# A helical minibinder against biotin carboxyl carrier protein

The starting design was a 93-residue minibinder that laid its first and third helices across strands and loops of its target, the biotin carboxyl carrier protein of a bacterial acetyl-CoA carboxylase. Every structure here was modeled, and every verdict on binding is a prediction drawn from those models, not a measurement.

Target sequence: MDLEQLREIIQLVEETGISEVEIEQDGLRIVVRAHQSGVAHQILTTVPQVSSSAPDADPSDQPEIPPSKGVEVRAPIVGTFYRSSSPDSAPFVEVGDHVNSGDVLCIIEAMKLMNEIEAEISGLVTEVLVENANPIEFDQPLFIIEPS

Starting design: SAADEEMYSRAERVAFLQTNINMVYQYIERHELSDSQRARLLSIAARLTAIKNKILNGEENYAEDMREIREIHAEKMALMHEIRADAKRRRAQ

Modelled complex:
């Protein structure tokens, strides 16, 4: 196994959420584990305040302002963020809108296929964190929804 | 075609597939579904999983897989729109 194959496998594990890959070659066993694999909205090394994160406050990223009003909606895939179904359409949601669980919040275009991102909870949209038509990365925060 | 001059990496394709598989299972867990809708979602998840496994096993055929992904994605979108419409009607009753 050469280094390029290993790098690709590591990247694949990180990007796909696969929990574990084990490769045995030439008497060498390599196991790659990703803690964020398989659990779509729970486990990340940077899990945002799933109540379990005791705030080991880090000044540089101290957003754990305890009264944080909302749950972040994060990008499940790399792509391009769109706020509406077409350039001529109104955005799916605006700051101040109430949404129900299952309502479409945005589209992420990946591989030229539109992926509709739904609200996981009902609540008030308090922030839209990305501008329309901008590229986004895996796990990037897109919205903040205050449960209601 | 979505595959004009662009080639999506194996990682990009697997991530896309995994995201869509996860969404299908979330729909099954979160929504009230008819038996038909549940079976269709499970079939979609199984078909996406089969493609993902081919890619992970090095058995992929890019053009064929992309065609299948596009077809399955269209079916998933139509079904989820149907499910959302059903949920809206229940709320508006």

At one end of the interface, binder residues Y8, R13, F16 and M66 gathered around target M111, and F16 also reached target I77, A110 and L113. In the middle, binder T19 and H73 hydrogen-bonded to the target backbone at P76 and M114, respectively. At the other end, the target's E116, E118 and E120 formed an acidic patch, met by binder Y27, R30, M77, H81 and R84.

Each variant was compared with its parent, the best design up to that point. All substitutions were in the binder.

## Around the acidic patch

The variant M23→Q/E29→G was predicted to bind better. Both positions lay in helix 1. Glutamine 23 only grazed target E116, as methionine had, and position 29 made no lasting contact either way. The binder moved, however, and its N20 gained a hydrogen bond to target N115 while its R30 gained a salt bridge to target E118. An amide may suit this polar surface better than methionine, but neither substitution was tested alone. Both were carried forward.

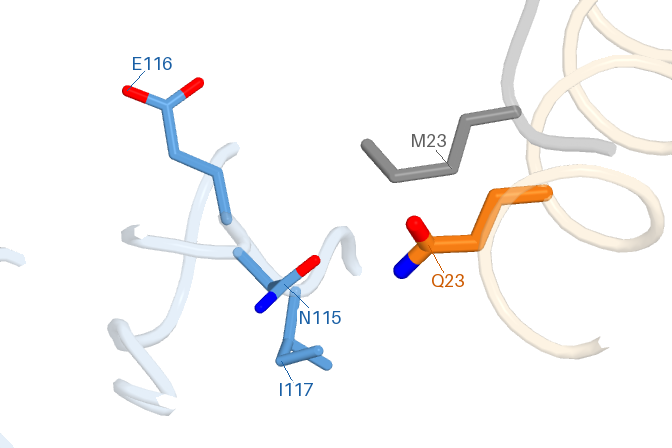
M23→Q near target N115, E116 and I117, with the old side chain in gray, the new one in orange and target residues in blue. The close-ups each come from a single predicted structure, whose polar contacts are dashed; the text follows the consensus of the predictions, so the two can differ.

Q26→M, also in helix 1, was disfavored by the calculation. Both side chains merely brushed target E120, though the binder sat differently. A polar residue may be preferable beside that carboxylate, but the contacts gave no clear explanation.

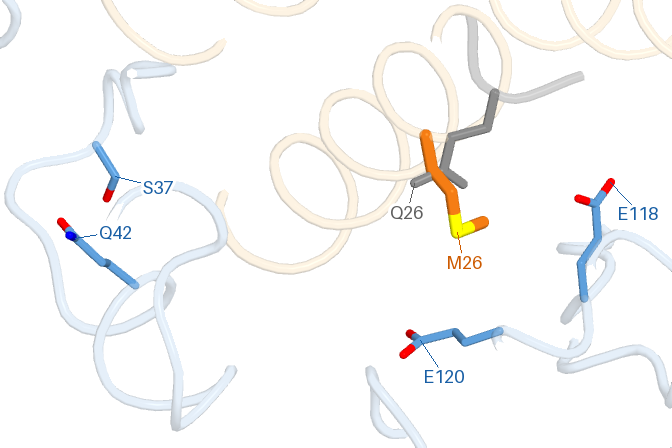
Q26→M with target S37, Q42, E118 and E120.

With H81→N in helix 3, predicted affinity was lower. Histidine had hydrogen-bonded to target E116, whereas asparagine hardly reached it. Asparagine can donate a hydrogen bond too, so the likely difficulty was its shorter length.

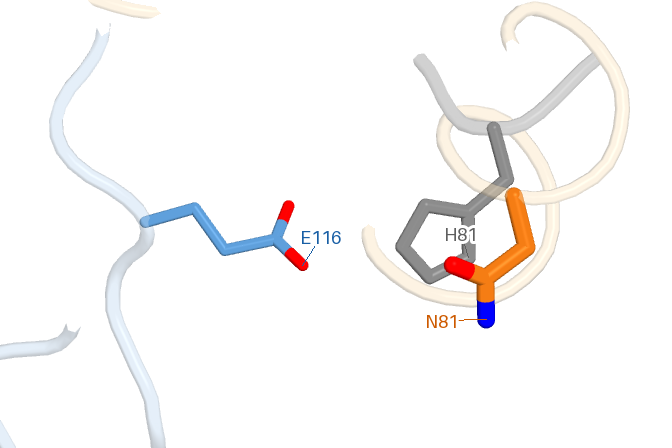
H81→N beside target E116.

H31→F, in the loop after helix 1, was predicted to be harmful. Histidine had lightly touched target G102 and E118, and phenylalanine kept only the touch on G102. As the binder resettled, its R30 lost the salt bridge to E118. A nonpolar ring was probably a poor neighbor for that charged pair.

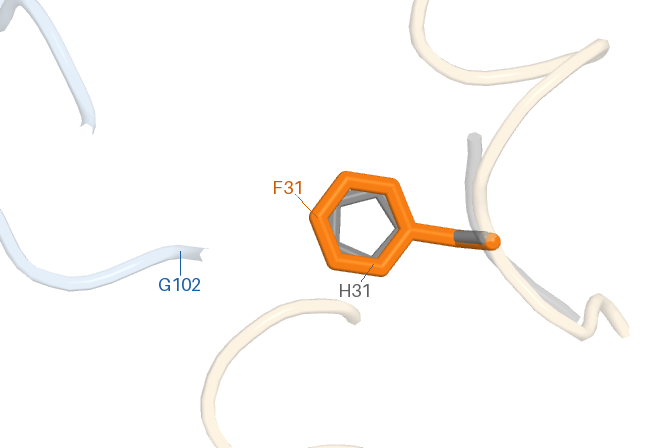
H31→F beside target G102, with the parent overlaid on the new pose.

## The hydrophobic patch at target M111 and L113

Y8→Q was predicted to bind far worse. From the loop leading into helix 1, tyrosine had rested against target M111, while glutamine found no stable partner. The binder moved, bringing its R70 against target L113 and its H73 against N115, but hydrogen bonds from binder Y27 to target E118 and from binder H81 to target E116 disappeared. Aromatic rings pair well with methionine, and this one may have helped position the whole interface.

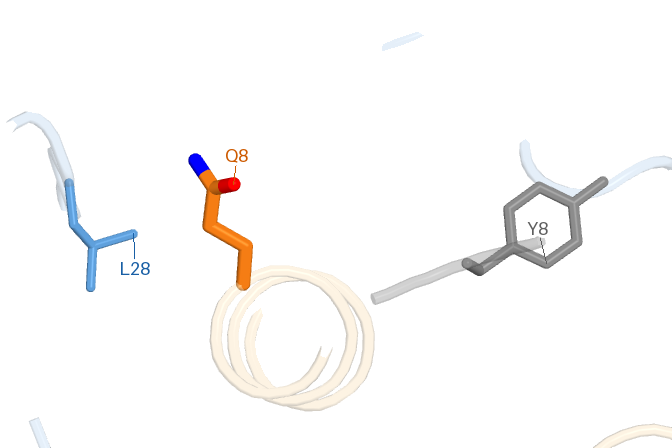
Y8→Q with target L28, the parent superimposed on the new pose.

The calculation strongly disfavored H73→F/R91→E, a pair in helix 3. Phenylalanine still lay against target L113 but could not replace histidine's hydrogen bond to the M114 backbone. Arginine 91 had contacted target N100 and formed a salt bridge with D103, and glutamate, with its reversed charge, did neither. Binder N20, Y27 and H81 also lost their hydrogen bonds to the target in the altered pose. Either substitution could have been costly, and their effects could not be separated.

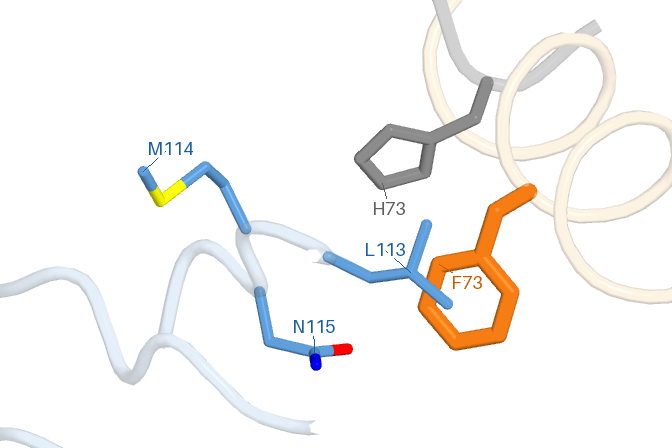
H73→F with target L113, M114 and N115.

## Outside the contact surface

E60→D was predicted to be helpful. This loop position had no persistent contact with the target before or after it was shortened. The binder did adjust its seating, and its Y27 traded a hydrogen bond to target E118 for one to the E116 backbone. Any benefit was presumably indirect, and the contacts did not establish its cause. D60 joined Q23 and G29 in the parent.

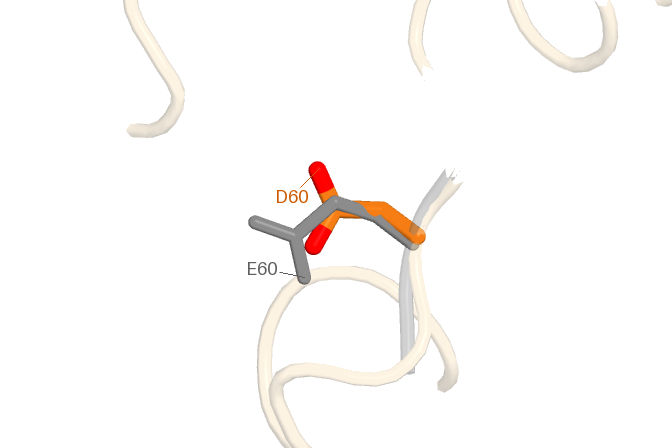
E60→D with the parent overlaid on the new pose and no target residue near enough to draw.

For Q18→R in helix 1, predicted affinity was lower. Neither residue engaged the target, but the binder shifted and its Y27 lost the bond to the target's E116 backbone. Why arginine had that effect was unclear.

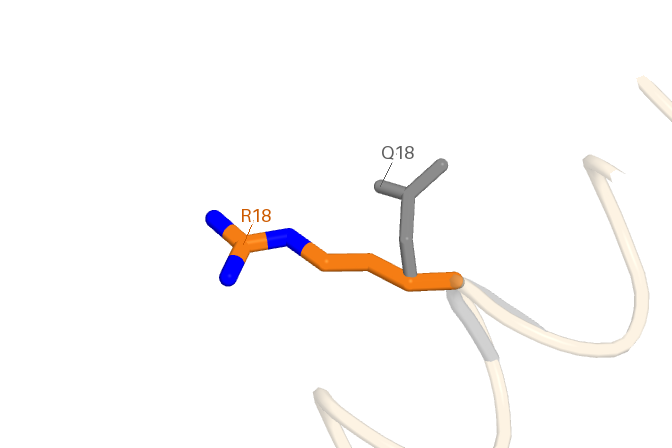
Q18→R with the parent superimposed on the new pose and no target residue within drawing range.

Q18→Y/L56→A was predicted to be very harmful. Neither position held on to the target in the parent or the variant. Elsewhere, binder Y27 switched back from the target's E116 backbone to E118, and two salt bridges broke: binder R30 to target E118, and binder R91 to target D103. Trimming leucine in helix 2 might have loosened the binder's fold, although the tyrosine could equally have been responsible.

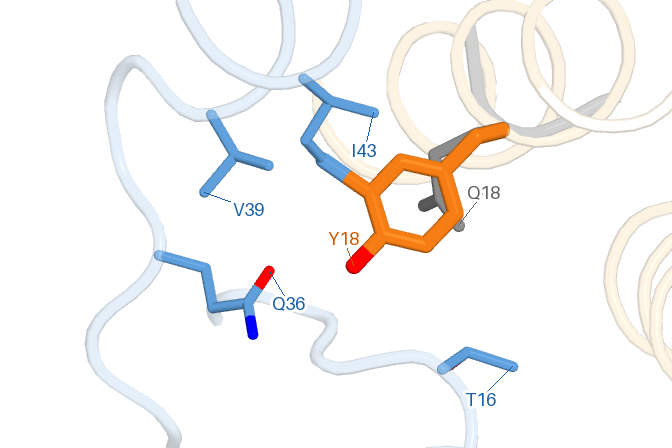
Q18→Y with target T16, Q36, V39 and I43, the parent overlaid on the new pose.

## The contact face of helix 1 and the adjoining loop

Y27→A was favored by the calculation. Tyrosine had hydrogen-bonded to the target's E116 backbone and leaned on E118, and alanine gave up both interactions. The binder settled into a position where its R30 also lay against target G102. Removing the bulky ring may have let neighboring residues fit better, a reminder that a side chain can make contacts and still carry a net cost. A27 was kept in the parent.

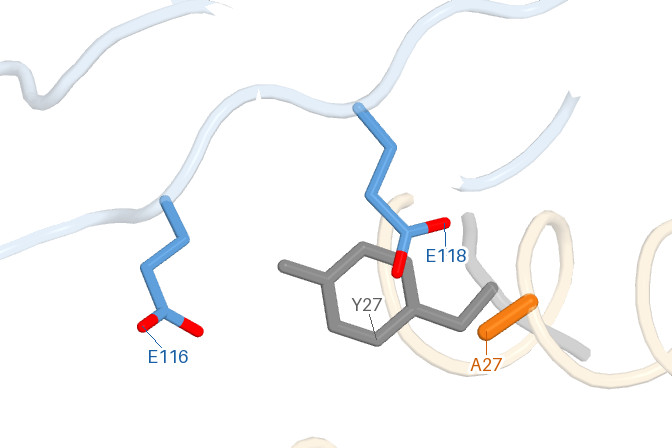
Y27→A opposite target E116 and E118.

The variant A15→L/Q23→R was predicted to bind worse. Position 15 exchanged a faint contact with target I77 for equally faint ones with I10 and H41. Glutamine 23 had skimmed target P76, N115, E116 and I117, whereas arginine pressed on P76 and hydrogen-bonded to the E116 backbone. Binder E12 and R70 gained contacts with target M111 and L113, respectively, but binder Y8 left M111 and binder T19 lost its bond to the P76 backbone. The larger side chains, singly or together, may have displaced better interactions than they added.

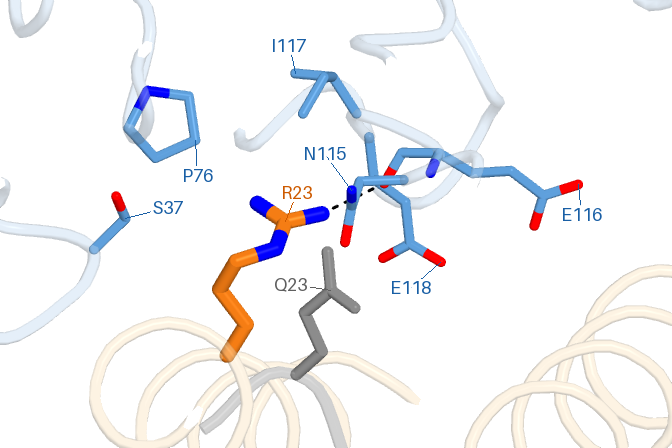
Q23→R among target P76, N115, E116, I117 and E118.

T19→F was predicted to be harmless, though no improvement. Threonine had contacted target P76 and I77 and hydrogen-bonded to the P76 backbone. Phenylalanine lost that bond but extended its reach to target N115 and I117, while binder Q23 gained a bond to the target's E116 backbone. The gains and the loss apparently balanced, and the parent retained T19.

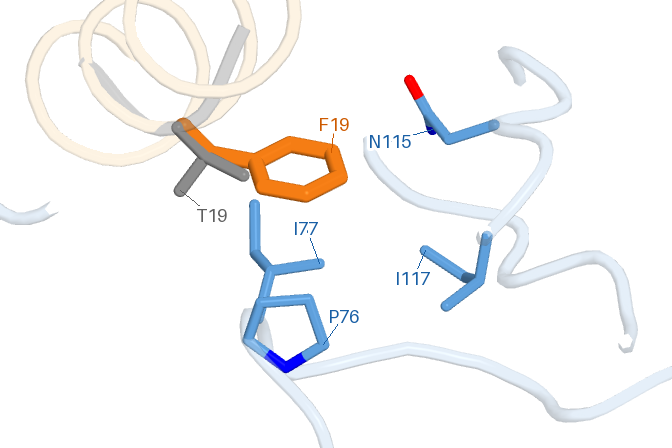
T19→F with target P76, I77, N115 and I117, the parent overlaid on the new pose.

With H31→Y, predicted affinity was much lower. In this parent, histidine sat against target G102 and E118 and hydrogen-bonded to E118. Tyrosine bonded to the G102 backbone instead. Binder R30 lost its packing against target E120, although binder R70 picked up L113. Together with the phenylalanine variant, this suggested that the site preferred histidine's smaller, polar ring.

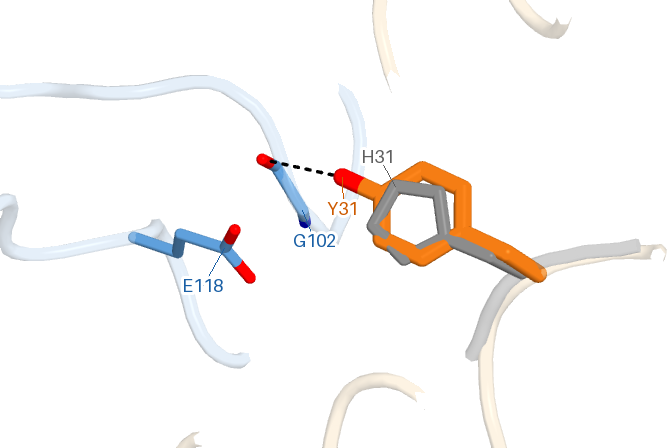
H31→Y beside target G102 and E118, the parent superimposed on the new pose.

## The periphery

G58→A left predicted affinity essentially unchanged. Neither residue at this loop position made a regular contact with the target, and the added methyl group seemed to be tolerated. It was not carried forward.

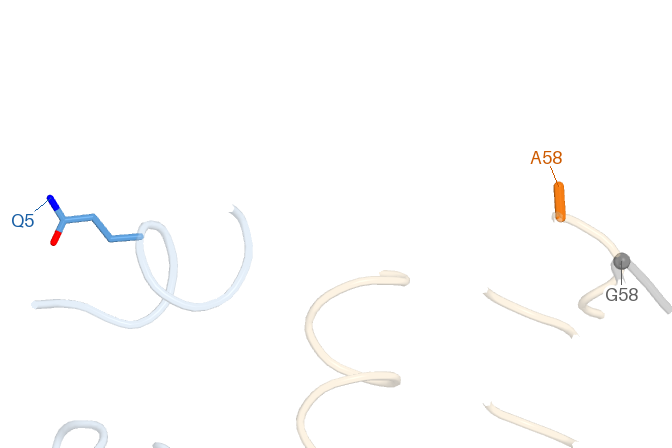
G58→A with target Q5.

The calculation was indifferent to E5→D/A15→M. Position 5, in the binder's opening loop, stayed free of the target. In helix 1, methionine replaced alanine's glancing contact with target I77 by packing against target I18, outside the main site. The binder moved with no evident net benefit, so the parent stood.

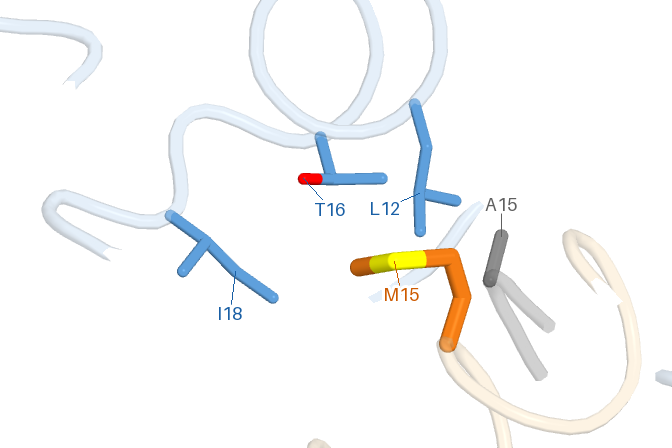
A15→M with target L12, T16 and I18.

## What the target wants from a binder

The best design of the series carried M23→Q/Y27→A/E29→G/E60→D. It was predicted to bind far better than the start, and its interface was modeled with confidence.

Final design: SAADEEMYSRAERVAFLQTNINQVYQAIGRHELSDSQRARLLSIAARLTAIKNKILNGEDNYAEDMREIREIHAEKMALMHEIRADAKRRRAQ

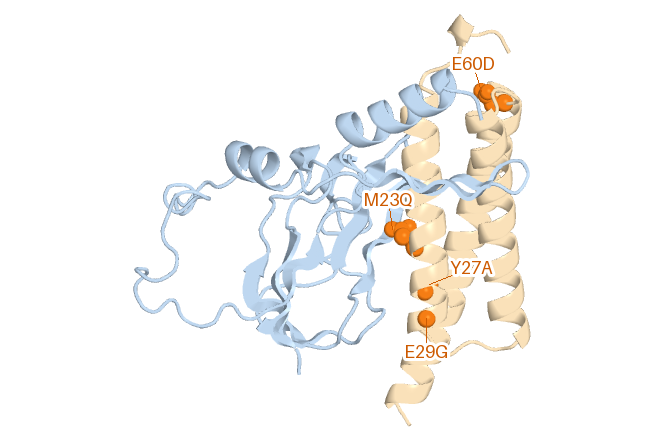
The whole final complex, with the target in pale blue, the binder in pale orange and side chains that differ from the start as orange spheres.

The predictions favored aromatic and aliphatic surface around target M111 and L113. Binder Y8, R13, F16 and M66 supplied it, with the most direct evidence for the ring at position 8. In the middle, the preferred design used hydrogen bonds: binder N20 to target N115, H73 to the M114 backbone and T19 to the P76 backbone, although phenylalanine served about equally well at 19.

Along the target's acidic surface, the predictions favored histidines and arginines with enough reach. Binder H81 and H31 hydrogen-bonded to target E116 and E118, respectively, and binder M77 lay against E116. Salt bridges joined binder R30 to target E118, R84 to both E116 and E118, and R91 to D103. A small side chain was preferred to tyrosine at binder position 27.

The calculations argued against glutamine at binder position 8, methionine at 26, larger aromatic rings at 31, asparagine at 81 and arginine at 18. None of the retained substitutions made a firm target contact of its own, so the predicted gains seemed to come from seating the existing side chains better.